Side-chain replacements in a minibinder against an Smr domain-containing protein

The target was an Smr domain-containing protein from a Saprospirales bacterium, possibly represented here by a single domain. Its site lay on β-strands, where aromatic side chains were bordered by charged ones.

Target sequence: MINPNELWVGDTLQVISIGIVGKYDSHKGSIVIIDCKGNKISADKSDIRIYTQPKQEVKIAFEDEVVLKSKIKFNDTLDLHLNILAPHMEHQEQSRILDFQIEKARQFVEDAIENNRSKILIIHGKGSGVLKSETLEMLKDFYKVRYTFDKNDGGATEIWLDI

Starting binder, 77 residues: SEEEDAGLSPEERMRRRVERRLAFLAQQYPDLSEYFKAAMEKIMAGEDVKAALDEAENNMGPIPKTLKDMMAQMKAL

Co-folded model of the target and the binder:
């Protein structure tokens, strides 16, 4: 089991359960954020290993990353449902799950602004309303957030950004 | 809000007032929300406010007098 505190940005990691390979981005406690060609995914440290690339694969992966990054459209929807966002966290404490979900939502808004997106959608579900409330509170940190609209009968928030 | 409008020209403040009113209407009239949002998009992109509102009103078709009056008020700003 890797120690996330010993990882450096750019370290190549593999998510064992799904086989996806990406670059270490960050971590919060036991949760590691991996950048997979512009798509950030999260995995528990127990589901992560340091990936050693074959010489030819390293070269191909580098060129593919550059090409794919230039051709990959930004995904304007983030689904915070735990089974989609981070199924490995199913047994984590609720406060840690919430912190992780809000961190991912914050990063998504930051990324959307950087990519000049005018409209994005965050799916947080109805549930107890805590995730929705915390998401709306987090959005107040962004002066670029111009308007928000309720979607999916309260299960999502549409966000209009000032570009 | 007045704080959000700090540093804006009078014209930009007026555009923001219209945008906020349209956002309110989009929530108050869910069946017409797409038309109000379409007008908001055009106004945020810098297009003429009256033209954007006229187009939205035309696309909505028949609407209640109360809403028609609200549209006229926005065009007069």
């Amino acid at each position: 089991m890797i120690n996330p505190n010993e990882l450096w940005v750019g370290d190549t990691l593999q998510v064992i359960s799904i086989g996806i390979v990406g670059k270490y981005d960050s971590h919060k406690g036991s949760i590691v954020i991996i950048d997979c060609k512009g798509n950030k995914i999260s995995a528990d440290k127990s589901d992560i290993r340091i990936y050693t690339q074959p010489k030819q694969e390293v070269k191909i992966a580098f060129e593919d990353e550059v090409v794919l990054k230039s051709k990959i459209k930004f995904n304007d929807t983030l689904d915070l449902h735990l089974n989609i966002l981070a199924p490995h966290m199913e047994h984590q404490e609720q406060s840690r799950i919430l912190d992780f979900q809000i961190e991912k939502a914050r990063q998504f808004v930051e990324d959307a602004i950087e990519n000049n997106r005018s409209k994005i959608l965050i799916i947080h579900g109805k549930g107890s309303g805590v995730l929705k409330s915390e998401t709306l509170e987090m959005l107040k940190d962004f002066y670029k957030v111009r308007y928000t609209f309720d979607k999916n009968d309260g299960g999502a928030t549409e966000i209009w950004l000032d570009i | 809000s007045e704080e959000e409008d700090a540093g804006l020209s009078p014209e930009e403040r007026m555009r923001r007032r219209v945008e906020r009113r349209l956002a309110f209407l989009a929530q108050q009239y869910p069946d017409l929300s797409e038309y109000f949002k379409a007008a908001m998009e055009k106004i945020m992109a810098g297009e003429d406010v009256k033209a954007a509102l006229d187009e939205a009103e035309n696309n909505m078709g028949p609407i209640p007098k109360t809403l028609k009056d609200m549209m006229a008020q926005m065009k007069a700003l």

All structures and outcomes here came from prediction, and no affinity was measured.

On the binder's first helix, Glu19 formed a salt bridge with target Arg146 and both hydrogen-bonded to and lay against target Tyr147. Binder Ala23, Ala26, Lys37, Met40, Glu41 and Met44 covered the target's Tyr147, Phe149 and Trp160 between them. Binder Lys37 and Glu41, on the second helix, also paired with target Glu158 and Lys119, respectively. Each step altered the best design so far, called the template, and all replacements were in the binder.

1. With E19L and R20I, computed binding went down. No reliable pose emerged. Leucine could not reproduce the salt bridge and hydrogen bond of Glu19, whereas Arg20 had only grazed target Tyr147, making position 19 the likelier cause. The starting design remained the template.

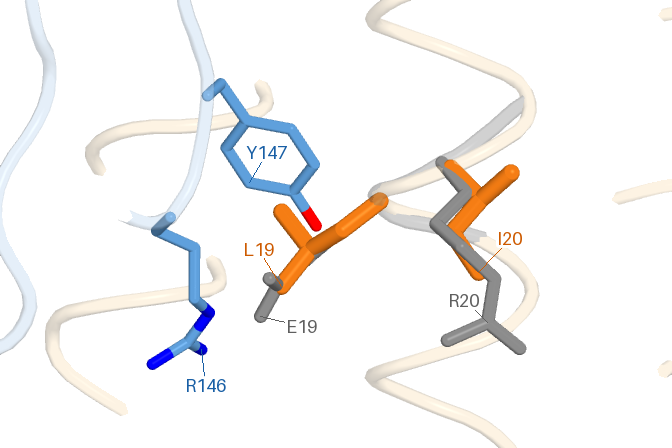
E19L and R20I are laid onto the earlier pose near target Arg146 and Tyr147, with old side chains gray, new ones orange and target residues blue. These views use one predicted model apiece and draw its polar contacts as dashes; the text goes by what most predictions agree on, which may be fewer bonds.

2. The pair E19M and K75R underperformed in silico and was dropped. Met19 still rested on target Tyr147 but made neither polar contact. The pose shifted, and binder Arg16 and Met44 stopped packing against target Arg146. Position 75, on the fourth helix, had no lasting contact in either form, so the missing carboxylate probably mattered more.

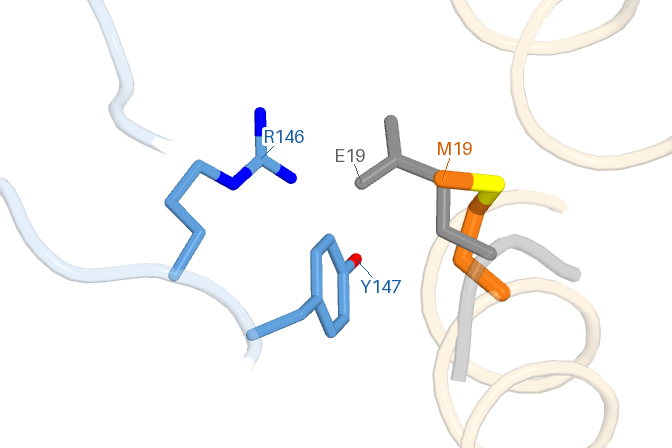
E19M is shown with target Arg146 and Tyr147.

3. F24K with L32H was computed to be favorable and gave the new template. Neither position, on the first and second helices respectively, touched the target consistently before or after. Both became more polar, but the contacts did not explain the gain.

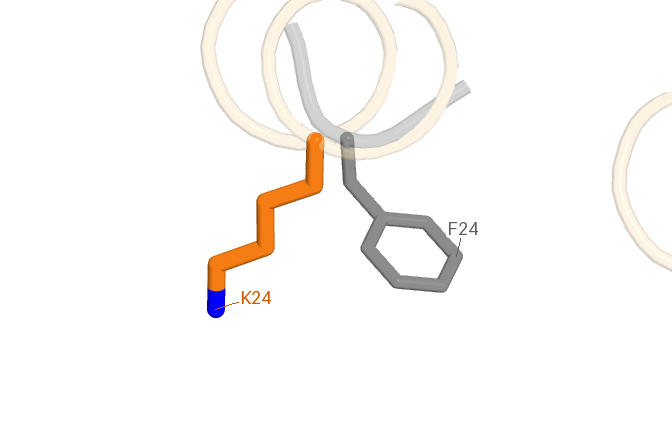
F24K is shown, with no target residue near enough to be drawn.

4. R16Y and A26T made the design much less likely to bind, by the model, and were discarded. Arg16 had leaned on target Arg146 despite their like charges, and Ala26 had sat against target Phe149. Branched threonine may have crowded that ring, but without a dependable pose its effect could not be separated from that of the tyrosine.

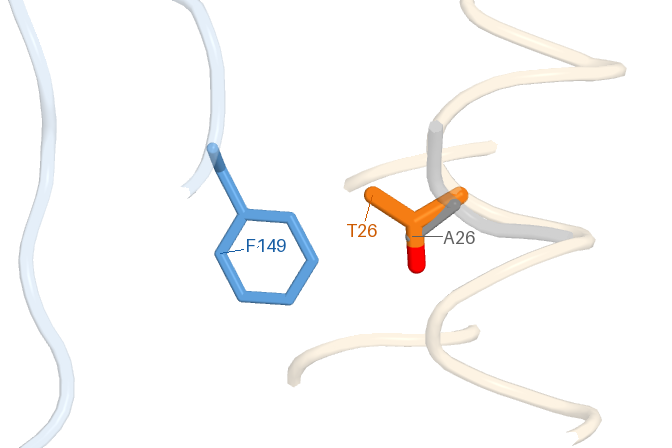
A26T is shown beside target Phe149.

5. After E19M and E41R, computed binding fell sharply, and the template stood. The variant could not be placed with confidence. Both acids that had paired with target Arg146 and Lys119 were gone, and Arg41 would have brought a positive charge toward Lys119, a plausible further penalty.

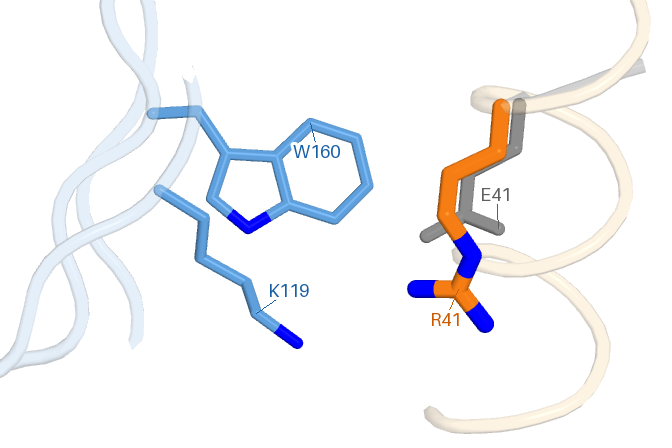
E41R is shown with target Lys119 and Trp160.

6. The variant carrying R20F and E41M was expected to be a weaker binder and was not kept. Arg20 had packed against target Tyr147 in this template, whereas Phe20 only brushed it. Met41 preserved the contact with target Trp160 but lost both the packing and the salt bridge with Lys119, suggesting that a nonpolar chain did only part of the glutamate's job.

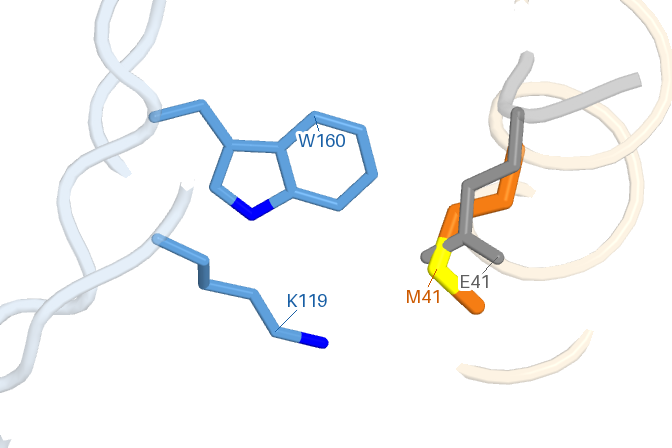
E41M is shown with target Lys119 and Trp160.

7. M40F plus E41Y was computed to be strongly unfavorable and was rejected. No trustworthy pose was found. Flexible Met40 had fitted against target Tyr147, Phe149 and Trp160 at once, which a rigid ring might not manage. Tyr41 also removed the charge partner of target Lys119, so either replacement could have been responsible.

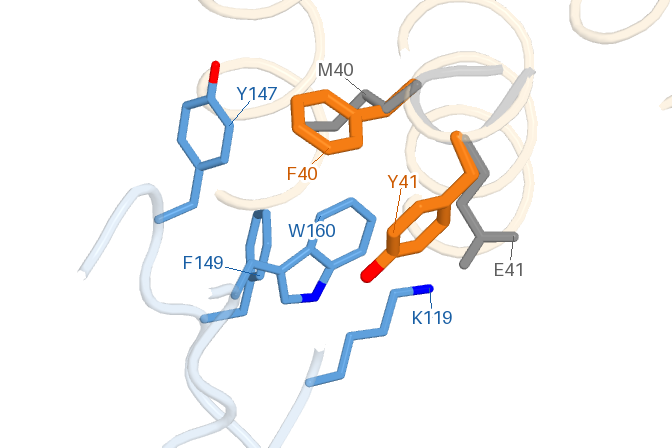
M40F and E41Y are laid onto the earlier pose with target Lys119, Tyr147, Phe149 and Trp160.

8. E19Q together with E41K underperformed badly in silico, leaving the template unchanged and the pose uncertain. Glutamine kept the size and hydrogen-bonding ability of Glu19 but not its charge, while Lys41 reversed the charge facing target Lys119. As in step 5, neither salt bridge could survive.

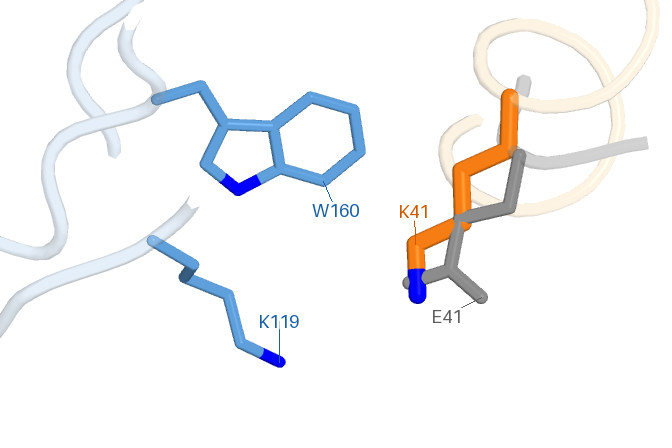
E41K is shown with target Lys119 and Trp160.

9. With A23I and M44E, the model rated binding far less likely, and the pair was set aside. It yielded no credible pose. Ala23 had lain against target Tyr147 and Phe149, perhaps leaving little room for isoleucine. Met44 had packed on target Arg146 and Trp160, and a carboxylate may have suited the indole face poorly despite the nearby positive charge.

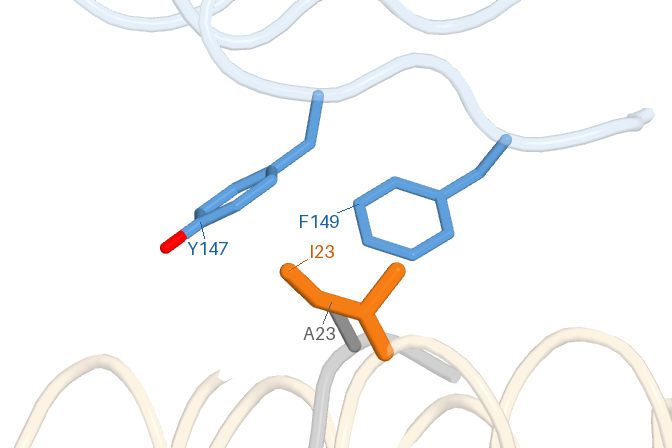
A23I is shown with target Tyr147 and Phe149.

10. R16K and S33Q raised computed binding and were carried forward. Lys16 remained near the like charge of target Arg146 but no longer packed on it. Ser33 had made no stable contact, whereas the longer Gln33 hydrogen-bonded to the backbone of target Asp150. Binder Glu34 also gained a salt bridge with target Lys151. These new polar contacts offered a likely explanation, although neither replacement was tested alone.

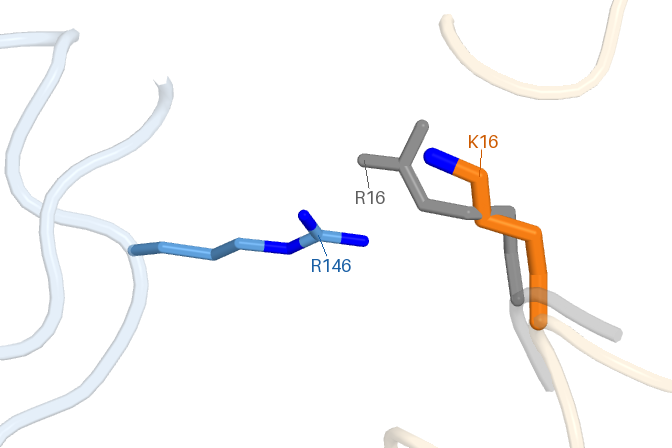
R16K is shown beside target Arg146.

11. The combination of R20W and Q33E was expected to bind much more weakly and was dropped. Trp20, like the arginine before it, scarcely reached target Tyr147. Glu33 lost the backbone hydrogen bond to target Asp150 and sat near the like charge of target Glu158, and the bridge from binder Glu34 to target Lys151 disappeared. Exchanging an amide that could donate a hydrogen bond for an acid probably did most of the harm.

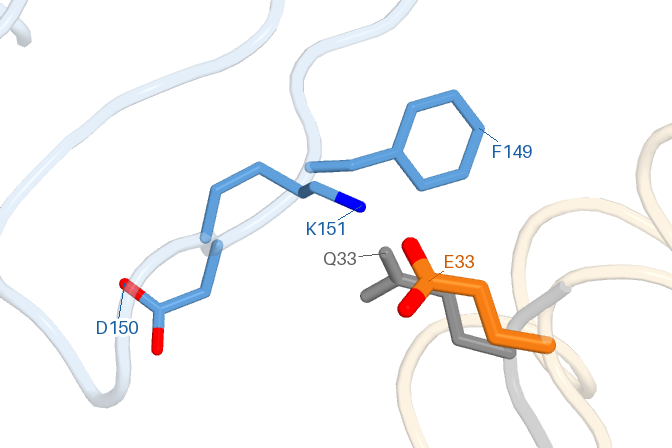
Q33E is shown with target Phe149, Asp150 and Lys151.

12. Computed binding dropped steeply with E34L and K37Y, so the template was retained. The pose could not be assigned reliably. Glu34 had paired with target Lys151, while Lys37 had laid its chain across target Phe149 and Trp160 and paired with Glu158. Neither new residue could form a salt bridge, which presumably outweighed any relief of repulsion between Lys37 and Lys151.

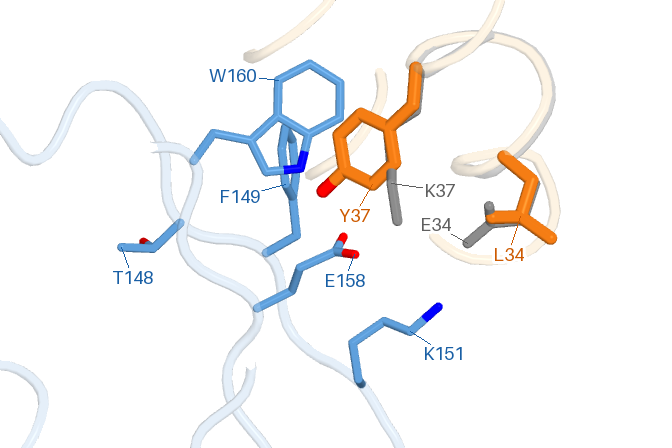
E34L and K37Y are laid onto the earlier pose with target Thr148, Phe149, Lys151, Glu158 and Trp160.

13. The double replacement E19K and E41K was computed to be highly unfavorable and was not adopted. No convincing pose remained. Lysines now stood where acids had paired with target Arg146 and Lys119, probably turning attraction into repulsion at both places.

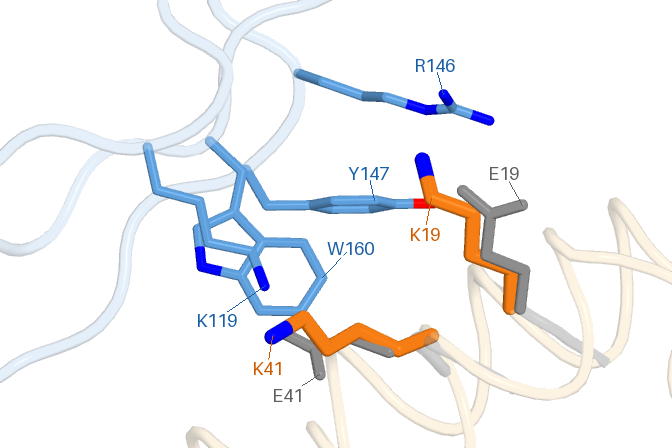
E19K and E41K are laid onto the earlier pose with target Lys119, Arg146, Tyr147 and Trp160.

14. K37Y with M40L fell far below the template in silico and was discarded. Both new side chains packed on the same target aromatics as their predecessors, but the salt bridge to target Glu158 was lost and the pose moved. Binder Met44 gained contact with target Tyr147, while Ala26 left target Phe149, and Gln27 and Gln33 lost their hydrogen bonds to the backbone of target Thr148 and Asp150. Covering the rings was apparently not enough.

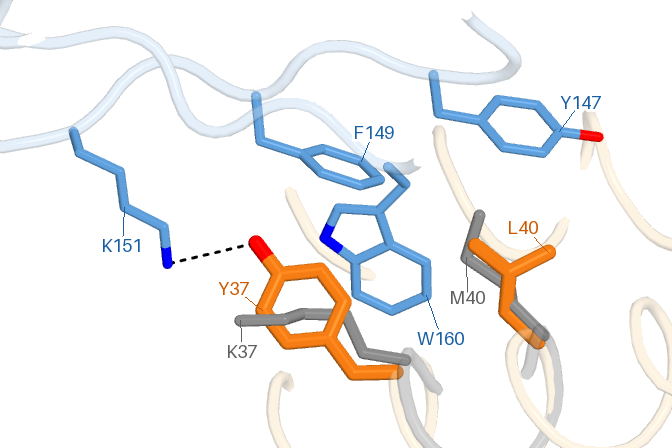
K37Y and M40L are shown with target Tyr147, Phe149, Lys151 and Trp160, the old binder laid onto the new pose.

15. K16R and Q27N produced a design expected to be a stronger binder, which became the template. The restored Arg16, like Lys16, lay near the like charge of target Arg146. Gln27, on the first helix, had hydrogen-bonded to the backbone of target Thr148 and packed on Phe149. The shorter Asn27 gave up that packing but bonded to the backbone of both Thr148 and Asp150. This may have outweighed binder Glu34 nearing target Glu158 and the loss of packing by binder Glu19, Ala23 and Glu41 on target Tyr147, Phe149 and Lys119, respectively.

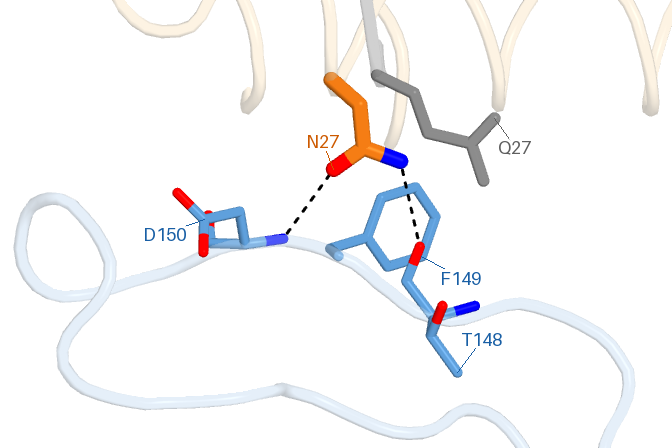
Q27N is shown with target Thr148, Phe149 and Asp150.

16. R16E and Q33V left the design far less likely to bind, according to the model, and were rejected. Glu16 might have complemented target Arg146, but no dependable pose formed. The side chain of Val33 could not maintain the hydrogen bond to the backbone of target Asp150, a possible cause that this pair did not isolate.

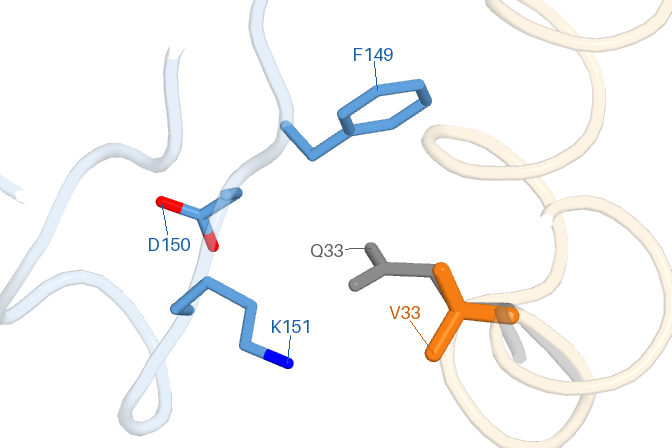
Q33V is laid onto the earlier pose with target Phe149, Asp150 and Lys151.

The best design was that of step 15, which differed from the start by F24K, Q27N, L32H and S33Q. It greatly outperformed the starting binder in silico, and its interface was predicted with confidence.

Final binder: SEEEDAGLSPEERMRRRVERRLAKLANQYPDHQEYFKAAMEKIMAGEDVKAALDEAENNMGPIPKTLKDMMAQMKAL

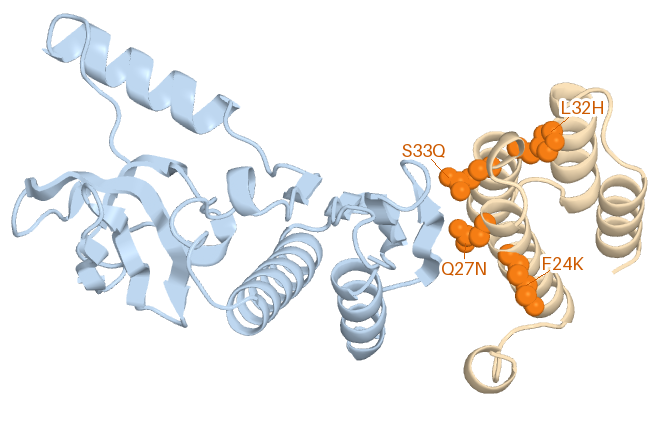
The whole final complex is shown with the target pale blue, the binder pale orange and side chains differing from the start as orange spheres.

The predictions favored covering the target's Tyr147, Phe149 and Trp160 with small residues at binder positions 23 and 26 and flexible methionines at 40 and 44. Around this patch they favored complementary charges: binder Glu19 for target Arg146, Glu41 for Lys119, Glu34 for Lys151, and Lys37 for Glu158. Amides at binder positions 27 and 33 suited the exposed backbone of target Thr148 and Asp150. Since replacements were always paired, these preferences were inferences. The predictions argued against neutralizing or reversing the salt-bridging residues, adding bulk or branching over the aromatic patch, and putting an acid or a nonpolar residue at position 33.